The site on this Streptomyces protein, a DNA primase/polymerase bifunctional N-terminal domain-containing protein, poses a mixed chemical problem. An exposed strand offers backbone groups that need hydrogen-bond partners, while leucines and aromatic rings lie close to arginines and carboxylates. A binder has to cover the nonpolar surface without stranding polar groups away from water. Every structure and effect on binding described here comes from calculation, not experiment.

Target sequence: MASAHPSPDTVRREWSSAAKLALIPLGRAFDAVRLADGVVHRTVGSDDSCVAADRLAQYLVDGPVIHDPGFRRYYVLVPPNTAETWGTPVAECLGEGTYLGVPRVDRTELDEHTQASYWVLPMTRPGHLCKPADVLALAMAGGCVTDEGES

Starting minibinder, 67 residues: QRIFDLSSREDAREFVRVMKDLIENNPDLSEDEKRQLAAAFLKIIEKAQGGGLVSINEIRLEDFSLQ

Structure prediction before any mutation:
């Protein structure tokens, strides 16, 4: 059959050759702050993916964010070596020694069936990363409000 | 499937296949990085046989005593 006809093999080949996920060593181009879903959703006031993306864009000045709905984590990309100076119990900053699964740049929507990682805010400008201070503020707002029976 | 239960034989087989593809088809990894990831994947399988879910989205070498 010609390649113009969609088929399971044609679709699978395109996914494989375009890599759905790339394992990227942290500590080189960027580090990542890991935030639990609850922290992010409390800070932005919604668990809706479209609302969360809009509000995260304002919080992080359009800096890049990945969501892993299967493990209920957000990864906020920050400058390399941020992990060396990061120190809050609410969130961990991952750096050298960690490989992060980074989705293809065109994977920008939640697929509830697959629960695959996707870009909440894609990296649209080379080298544009979130500022650690902005990510710290994001984490503290959601982490301090709802960490169990707060008084 | 992005979440694997490696106590399941089906999930373990699929995990190995997915991990092999991620390593071999990633042009940005050095040979050292491919070896580190391969070693981490073997340790992930061993750890999960003790009864846990494993993510491929965050692989920390420290968790496996690989430096």
């Amino acid at each position: 059959m010609a390649s113009a006809h969609p088929s399971p093999d044609t679709v699978r080949r395109e996914w494989s050759s375009a890599a759905k996920l790339a394992l990227i060593p942290l500590g080189r181009a960027f580090d990542a702050v890991r935030l639990a879903d609850g922290v992010v959703h409390r800070t932005v006031g919604s668990d809706d993916s479209c609302v969360a993306a809009d509000r995260l864009a304002q919080y992080l000045v359009d800096g890049p964010v990945i969501h892993d709905p299967g493990f209920r984590r957000y990864y906020v990309l920050v400058p390399p070596n941020t992990a060396e100076t990061w120190g809050t119990p609410v969130a961990e900053c991952l750096g050298e020694g960690t490989y992060l699964g980074v989705p293809r740049v065109d994977r920008t929507e939640l697929d509830e069936h697959t629960q695959a990682s996707y870009w909440v805010l894609p990296m649209t400008r080379p080298g544009h990363l979130c500022k650690p201070a902005d990510v710290l503020a994001l984490a503290m707002a959601g982490g301090c409000v709802t960490d169990e029976g707060e008084s | 499937q992005r979440i694997f239960d490696l106590s399941s034989r089906e999930d373990a087989r699929e995990f190995v296949r997915v991990m092999k593809d991620l390593i071999e088809n990633n042009p940005d990894l050095s040979e050292d990085e491919k070896r580190q990831l391969a070693a981490a994947f073997l340790k992930i399988i061993e750890k999960a046989q003790g009864g846990g879910l494993v993510s491929i989205n965050e692989i920390r070498l420290e968790d496996f005593s690989l430096q």

In this first baseline, binder Asn57, Ile59 and Leu61 pair backbone to backbone with target Gly101, Tyr99 and Gly97. Two binder helices bring Leu22 and Leu37 against target Leu23.

## Position 33

Glu33Asp, in the second helix, is predicted to stabilize the complex and becomes the baseline. Both acids form a salt bridge with target Arg28 and lie against target Tyr99, but aspartate also hydrogen-bonds to that tyrosine. Being one methylene shorter probably positions the carboxylate to serve both partners.

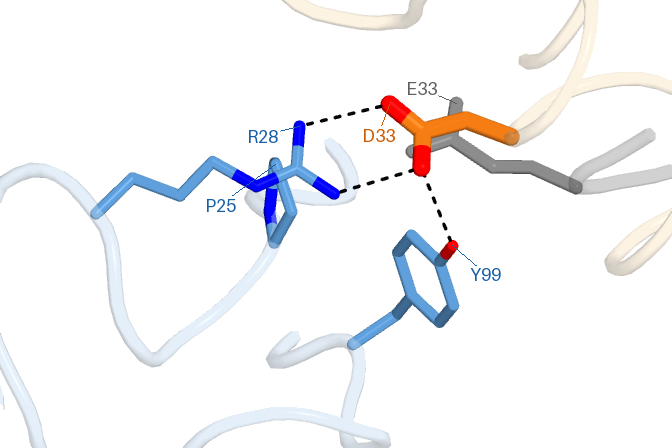
Glu33Asp, with the old side chain gray, the new one orange, and target Pro25, Arg28 and Tyr99 blue. These views use one predicted model apiece and draw its polar contacts as dashes; the text goes by what most predictions agree on, which may be fewer bonds.

## Position 26

Asn26Ser leaves the modelled interaction about the same and is not kept. Serine preserves this loop's hydrogen bond to the backbone of target Leu23 and adds packing against target Ala22 and Leu23. Either small polar side chain seems adequate.

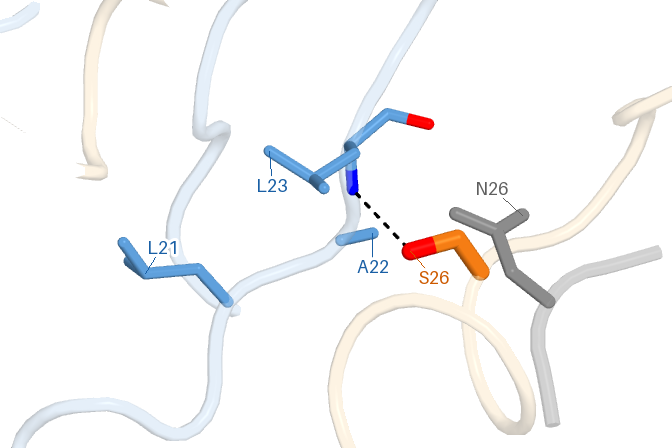
Asn26Ser beside target Leu21, Ala22 and Leu23.

## Position 21

The calculation is indifferent to Asp21Glu, so the baseline stands. This first-helix acid merely grazes the target, at Ala18 before and Ser16 after, so the extra length finds no substantial partner.

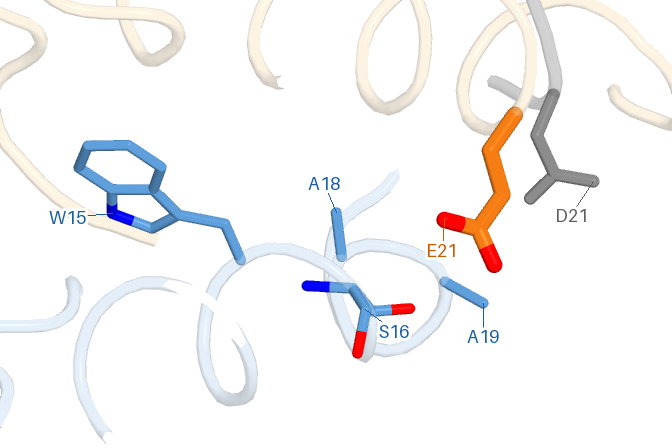
Asp21Glu with target Trp15, Ser16, Ala18 and Ala19.

## Position 3

Ile3Val has no appreciable predicted effect and is set aside. Isoleucine in the binder's N-terminal loop rests on target Phe71, whereas the shorter valine makes no lasting contact. That particular packing apparently contributes little.

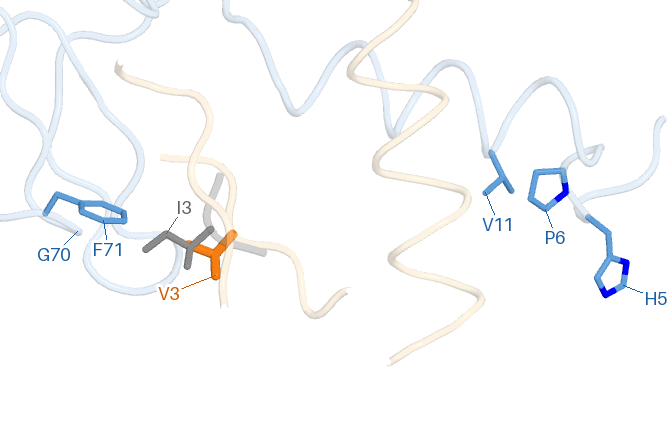
Ile3Val with target Gly70 and Phe71 among the surrounding residues.

## Positions 2, 28, 33 and 60

Arg2Ile/Asp28Lys/Asp33Thr/Arg60Lys is strongly disfavored by the calculation and is dropped. The variant cannot be placed reliably, leaving only the old contacts to interpret. Binder Arg2 skims the surface, Asp28 touches target Ile24, Asp33 pairs with target Arg28, and Arg60 pairs with target Glu92. Threonine cannot keep the Asp33 salt bridge, a plausible cost, but no change is isolated here.

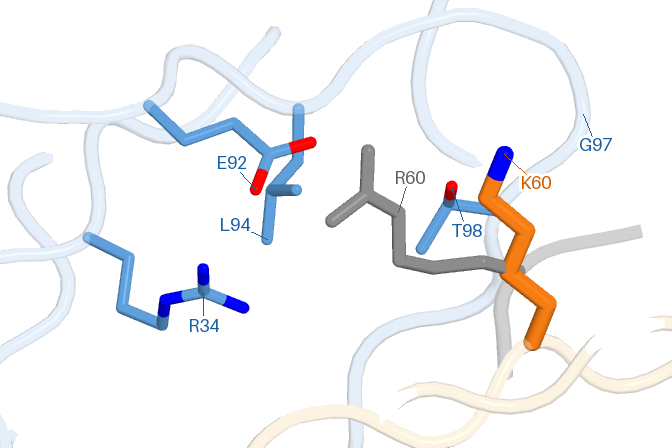
Arg60Lys with target Arg34, Glu92, Leu94 and Thr98.

## Positions 4, 11, 18 and 26

With Phe4Trp/Asp11Trp/Val18Phe/Asn26Tyr, the modelled interface deteriorates sharply, and the baseline stays. Again no dependable binding geometry emerges. Of the original residues, only Asn26 has a steady target contact, its hydrogen bond to the Leu23 backbone. The larger aromatics might crowd the interface or disturb the binder's fold.

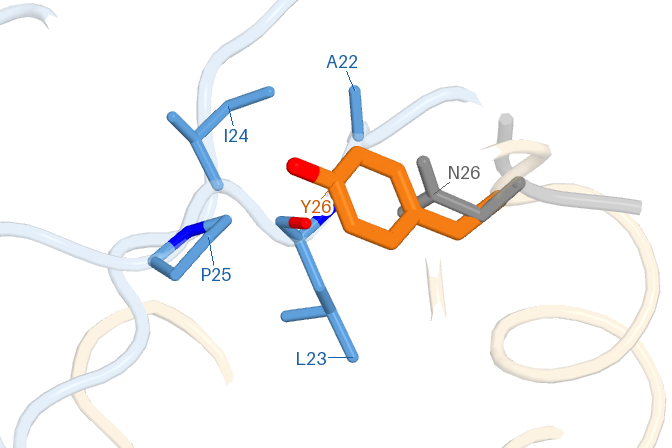
Asn26Tyr with target Ala22, Leu23, Ile24 and Pro25.

## Position 2

Arg2Leu is essentially neutral in the calculation and is not adopted. In this baseline the arginine only brushes target Trp15, Ser17 and Ala18, and leucine is similarly tentative at target Ser16. Binder Glu10 gains contact with target Arg13, without evident benefit.

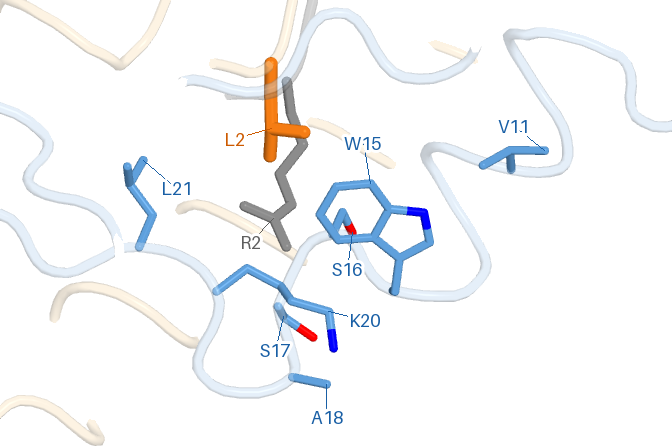
Arg2Leu with target Trp15, Ser16, Ser17 and Ala18.

## Position 57

Asn57Leu is predicted to destabilize the complex greatly, so asparagine stays. Just before the binder's strand, it hydrogen-bonds to target Asp68 and Ser117. Leucine keeps the backbone pairing with target Gly101 and reaches target Leu21, but loses both of those other bonds. The binder also shifts, and its Glu58 no longer packs against target Tyr75. The likely lesson is that covering a carboxylate with hydrocarbon is a poor substitute for hydrogen-bonding to it.

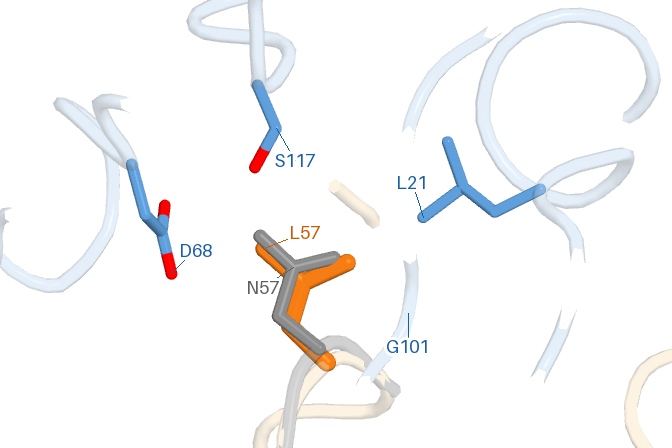
Asn57Leu among target Leu21, Asp68, Gly101 and Ser117.

## Positions 3, 18, 33 and 53

Ile3Arg/Val18Leu/Asp33Glu/Leu53Trp computes about level with the baseline, which is retained. Binder Arg3 lies against target Gly70 and Phe71, while Leu18 and Trp53 just reach target Gln115 and Phe71, respectively. Glu33 gives up the hydrogen bond to target Tyr99. The binder moves and gains packing at target Leu21 and Ala116, so gains and losses may cancel.

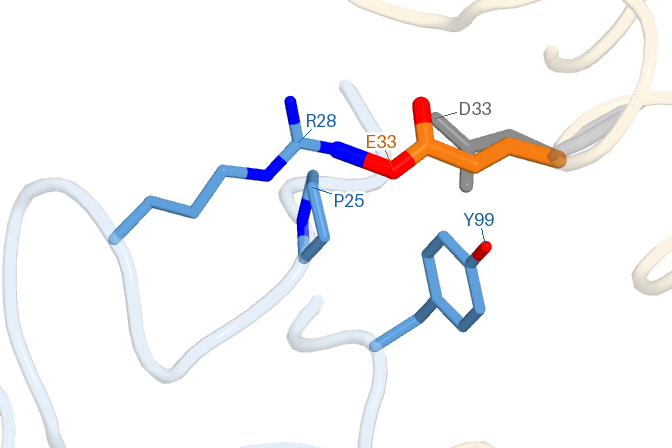
Asp33Glu near target Arg28 and Tyr99, with the old binder superimposed on the new pose.

## Position 56

With Ile56Phe the modelled interaction gets stronger, and the change joins Asp33 in the baseline. Isoleucine in this loop sits against target Leu21, whereas phenylalanine lightly touches target Leu21, Leu23 and Gly101. A broad ring may suit this nonpolar patch, but such faint contacts do not really explain the gain.

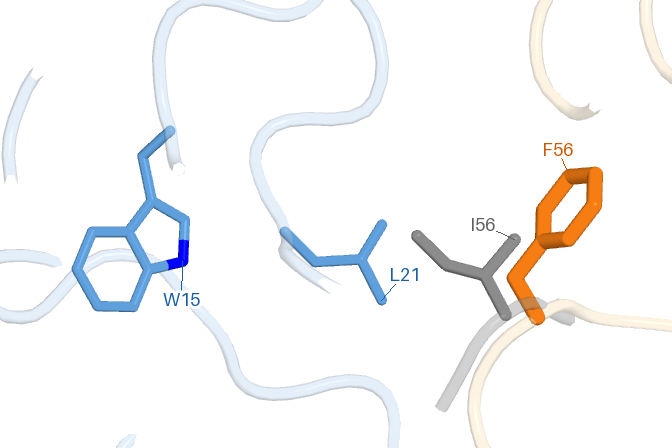
Ile56Phe with target Trp15 and Leu21.

## Position 18

Val18Tyr is disfavored by the calculation and is discarded. Both side chains contact target Ala19 from the first helix, but the binder repositions, bringing its Asp28 against target Ile24. The bulky ring may be awkward to accommodate, although the contacts show no clear cause.

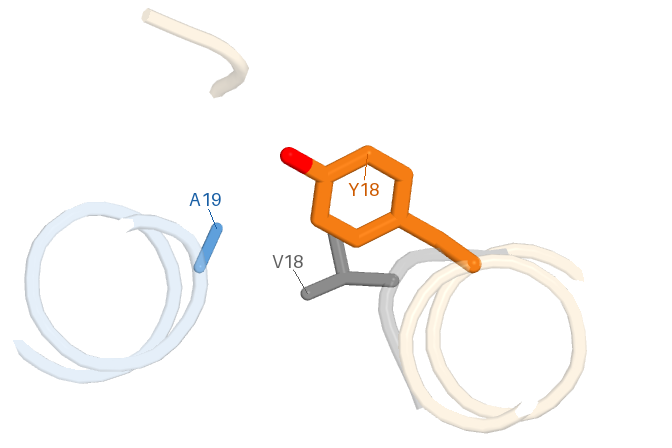
Val18Tyr beside target Ala19, with the old binder overlaid on the new pose.

## Position 55

Ser55Asn makes the modelled interaction weaker, so serine remains. Either loop residue rests on target Phe71, but with asparagine the binder shifts. Its Ile3 loses packing with target Phe71 and its Arg60 with target Leu94. New contacts at target Trp15 and Ile24 apparently fail to compensate.

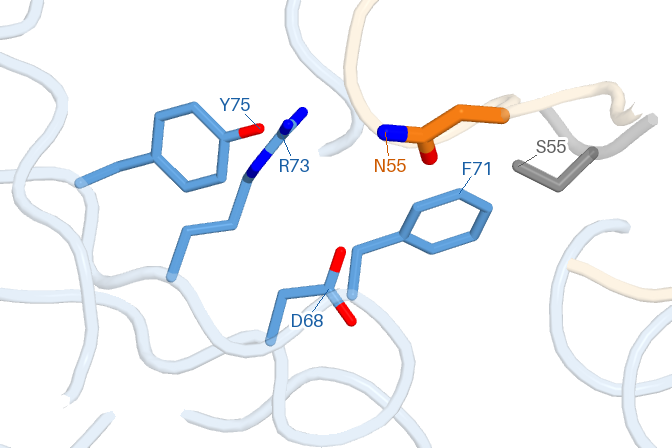
Ser55Asn near target Asp68, Phe71 and Arg73, with the old binder aligned to the new pose.

## Positions 3, 29, 58 and 59

Ile3Val/Leu29Phe/Glu58Ala/Ile59Ala is predicted to destabilize the complex severely and is rejected. No trustworthy arrangement is found. In the baseline, binder Leu29 and Ile59 meet target Tyr99, while Glu58 forms salt bridges with target Arg34 and Arg73 and a hydrogen bond with target Tyr75. Since Ile3Val alone was neutral earlier, removing that carboxylate is the leading suspect, though the other changes could contribute.

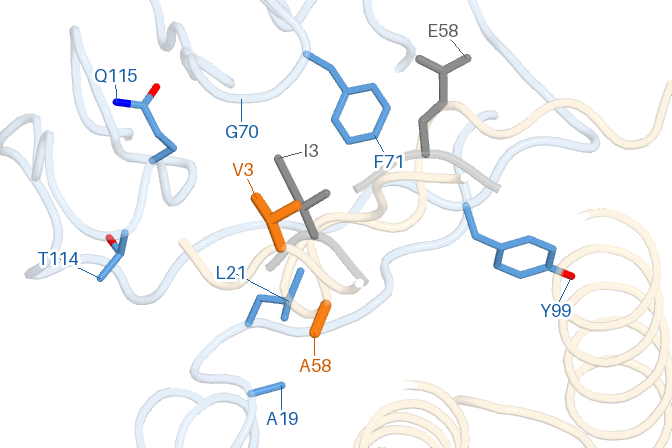
Glu58Ala and Ile3Val, with the variant overlaid on the earlier pose, and target residues including Gly70, Phe71 and Tyr99.

## Positions 18, 37, 53 and 55

Under Val18Phe/Leu37Val/Leu53Val/Ser55Ala the modelled interface deteriorates greatly, and nothing is carried forward. Binder Val37 still meets target Tyr99 but no longer reaches target Leu23, which also loses binder Phe41. Positions 18 and 53 lose touch with the target, while Ala55 stays on target Phe71. Uncovering Leu23 is a reasonable explanation, but the changes cannot be separated.

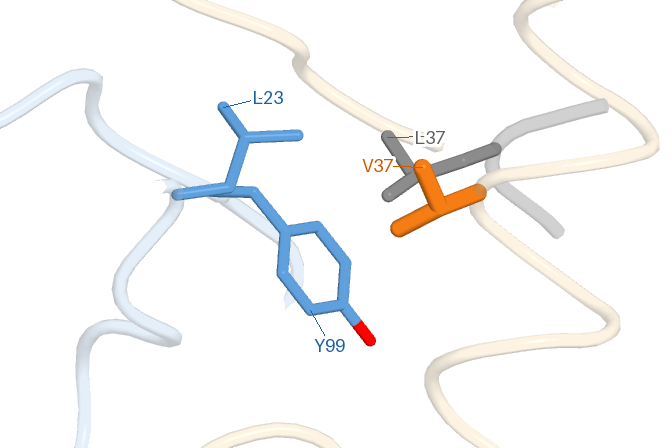
Leu37Val with target Leu23 and Tyr99.

## Position 38

Ala38Asp makes no real difference to predicted binding, and the baseline holds. Neither residue engages the target from this second-helix position, so the added charge presumably stays in water.

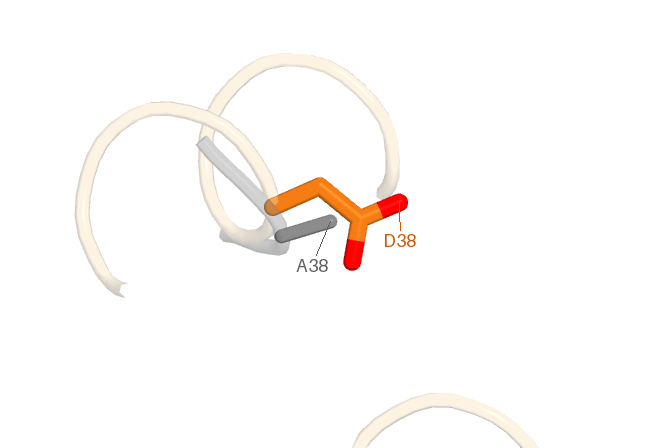
Ala38Asp, with no target residue near enough to draw.

## Positions 2, 26, 28 and 46

Arg2Ser/Asn26Ser/Asp28Tyr/Glu46Arg is favored by the calculation and becomes the baseline. Where binder Arg2 had no settled partner, Ser2 hydrogen-bonds to the backbone of target Thr114 and Gln115 and touches target Ala116. Tyr28 replaces an acid close to target Glu14 with a ring against target Ala22 and Ile24. Ser26 loses the hydrogen bond to target Leu23, and position 46 remains disengaged. The new bonds, packing and relief of repulsion could all help, but none is tested alone.

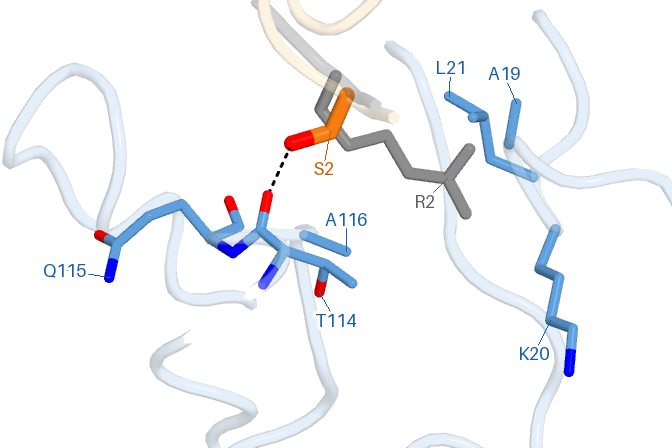
Arg2Ser with target residues including Thr114, Gln115 and Ala116.

## What this target wants

The best design carries Arg2Ser/Asn26Ser/Asp28Tyr/Glu33Asp/Glu46Arg/Ile56Phe. Its interface is confidently modelled, and its predicted interaction is far stronger than that of the start.

Final sequence: QSIFDLSSREDAREFVRVMKDLIENSPYLSEDDKRQLAAAFLKIIRKAQGGGLVSFNEIRLEDFSLQ

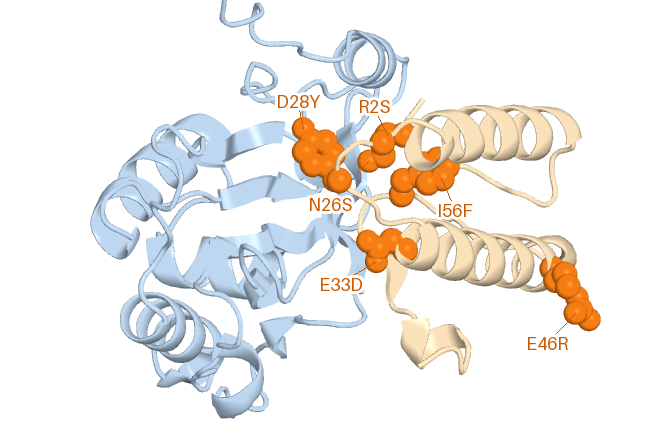
The final complex, target pale blue and binder pale orange, with side chains that differ from the start as orange spheres.

The predictions favor a binder that pairs its backbone with the target strand through positions 57, 59 and 61 and satisfies the polar groups alongside. That means asparagine at 57 for target Asp68 and Ser117, and probably an acid at 58 for target Arg34 and Arg73. Single changes support aspartate at 33, beside target Arg28 and Tyr99, and phenylalanine at 56. Combined changes suggest, less firmly, leucine at 37 to cover target Leu23, serine at 2 and tyrosine at 28.

The calculation disfavors leucine at 57, tyrosine at 18 and asparagine at 55, as well as the combinations that remove the acid at 33 or 58. It is largely indifferent to the substitutions tried alone at binder positions 3, 21, 26 and 38.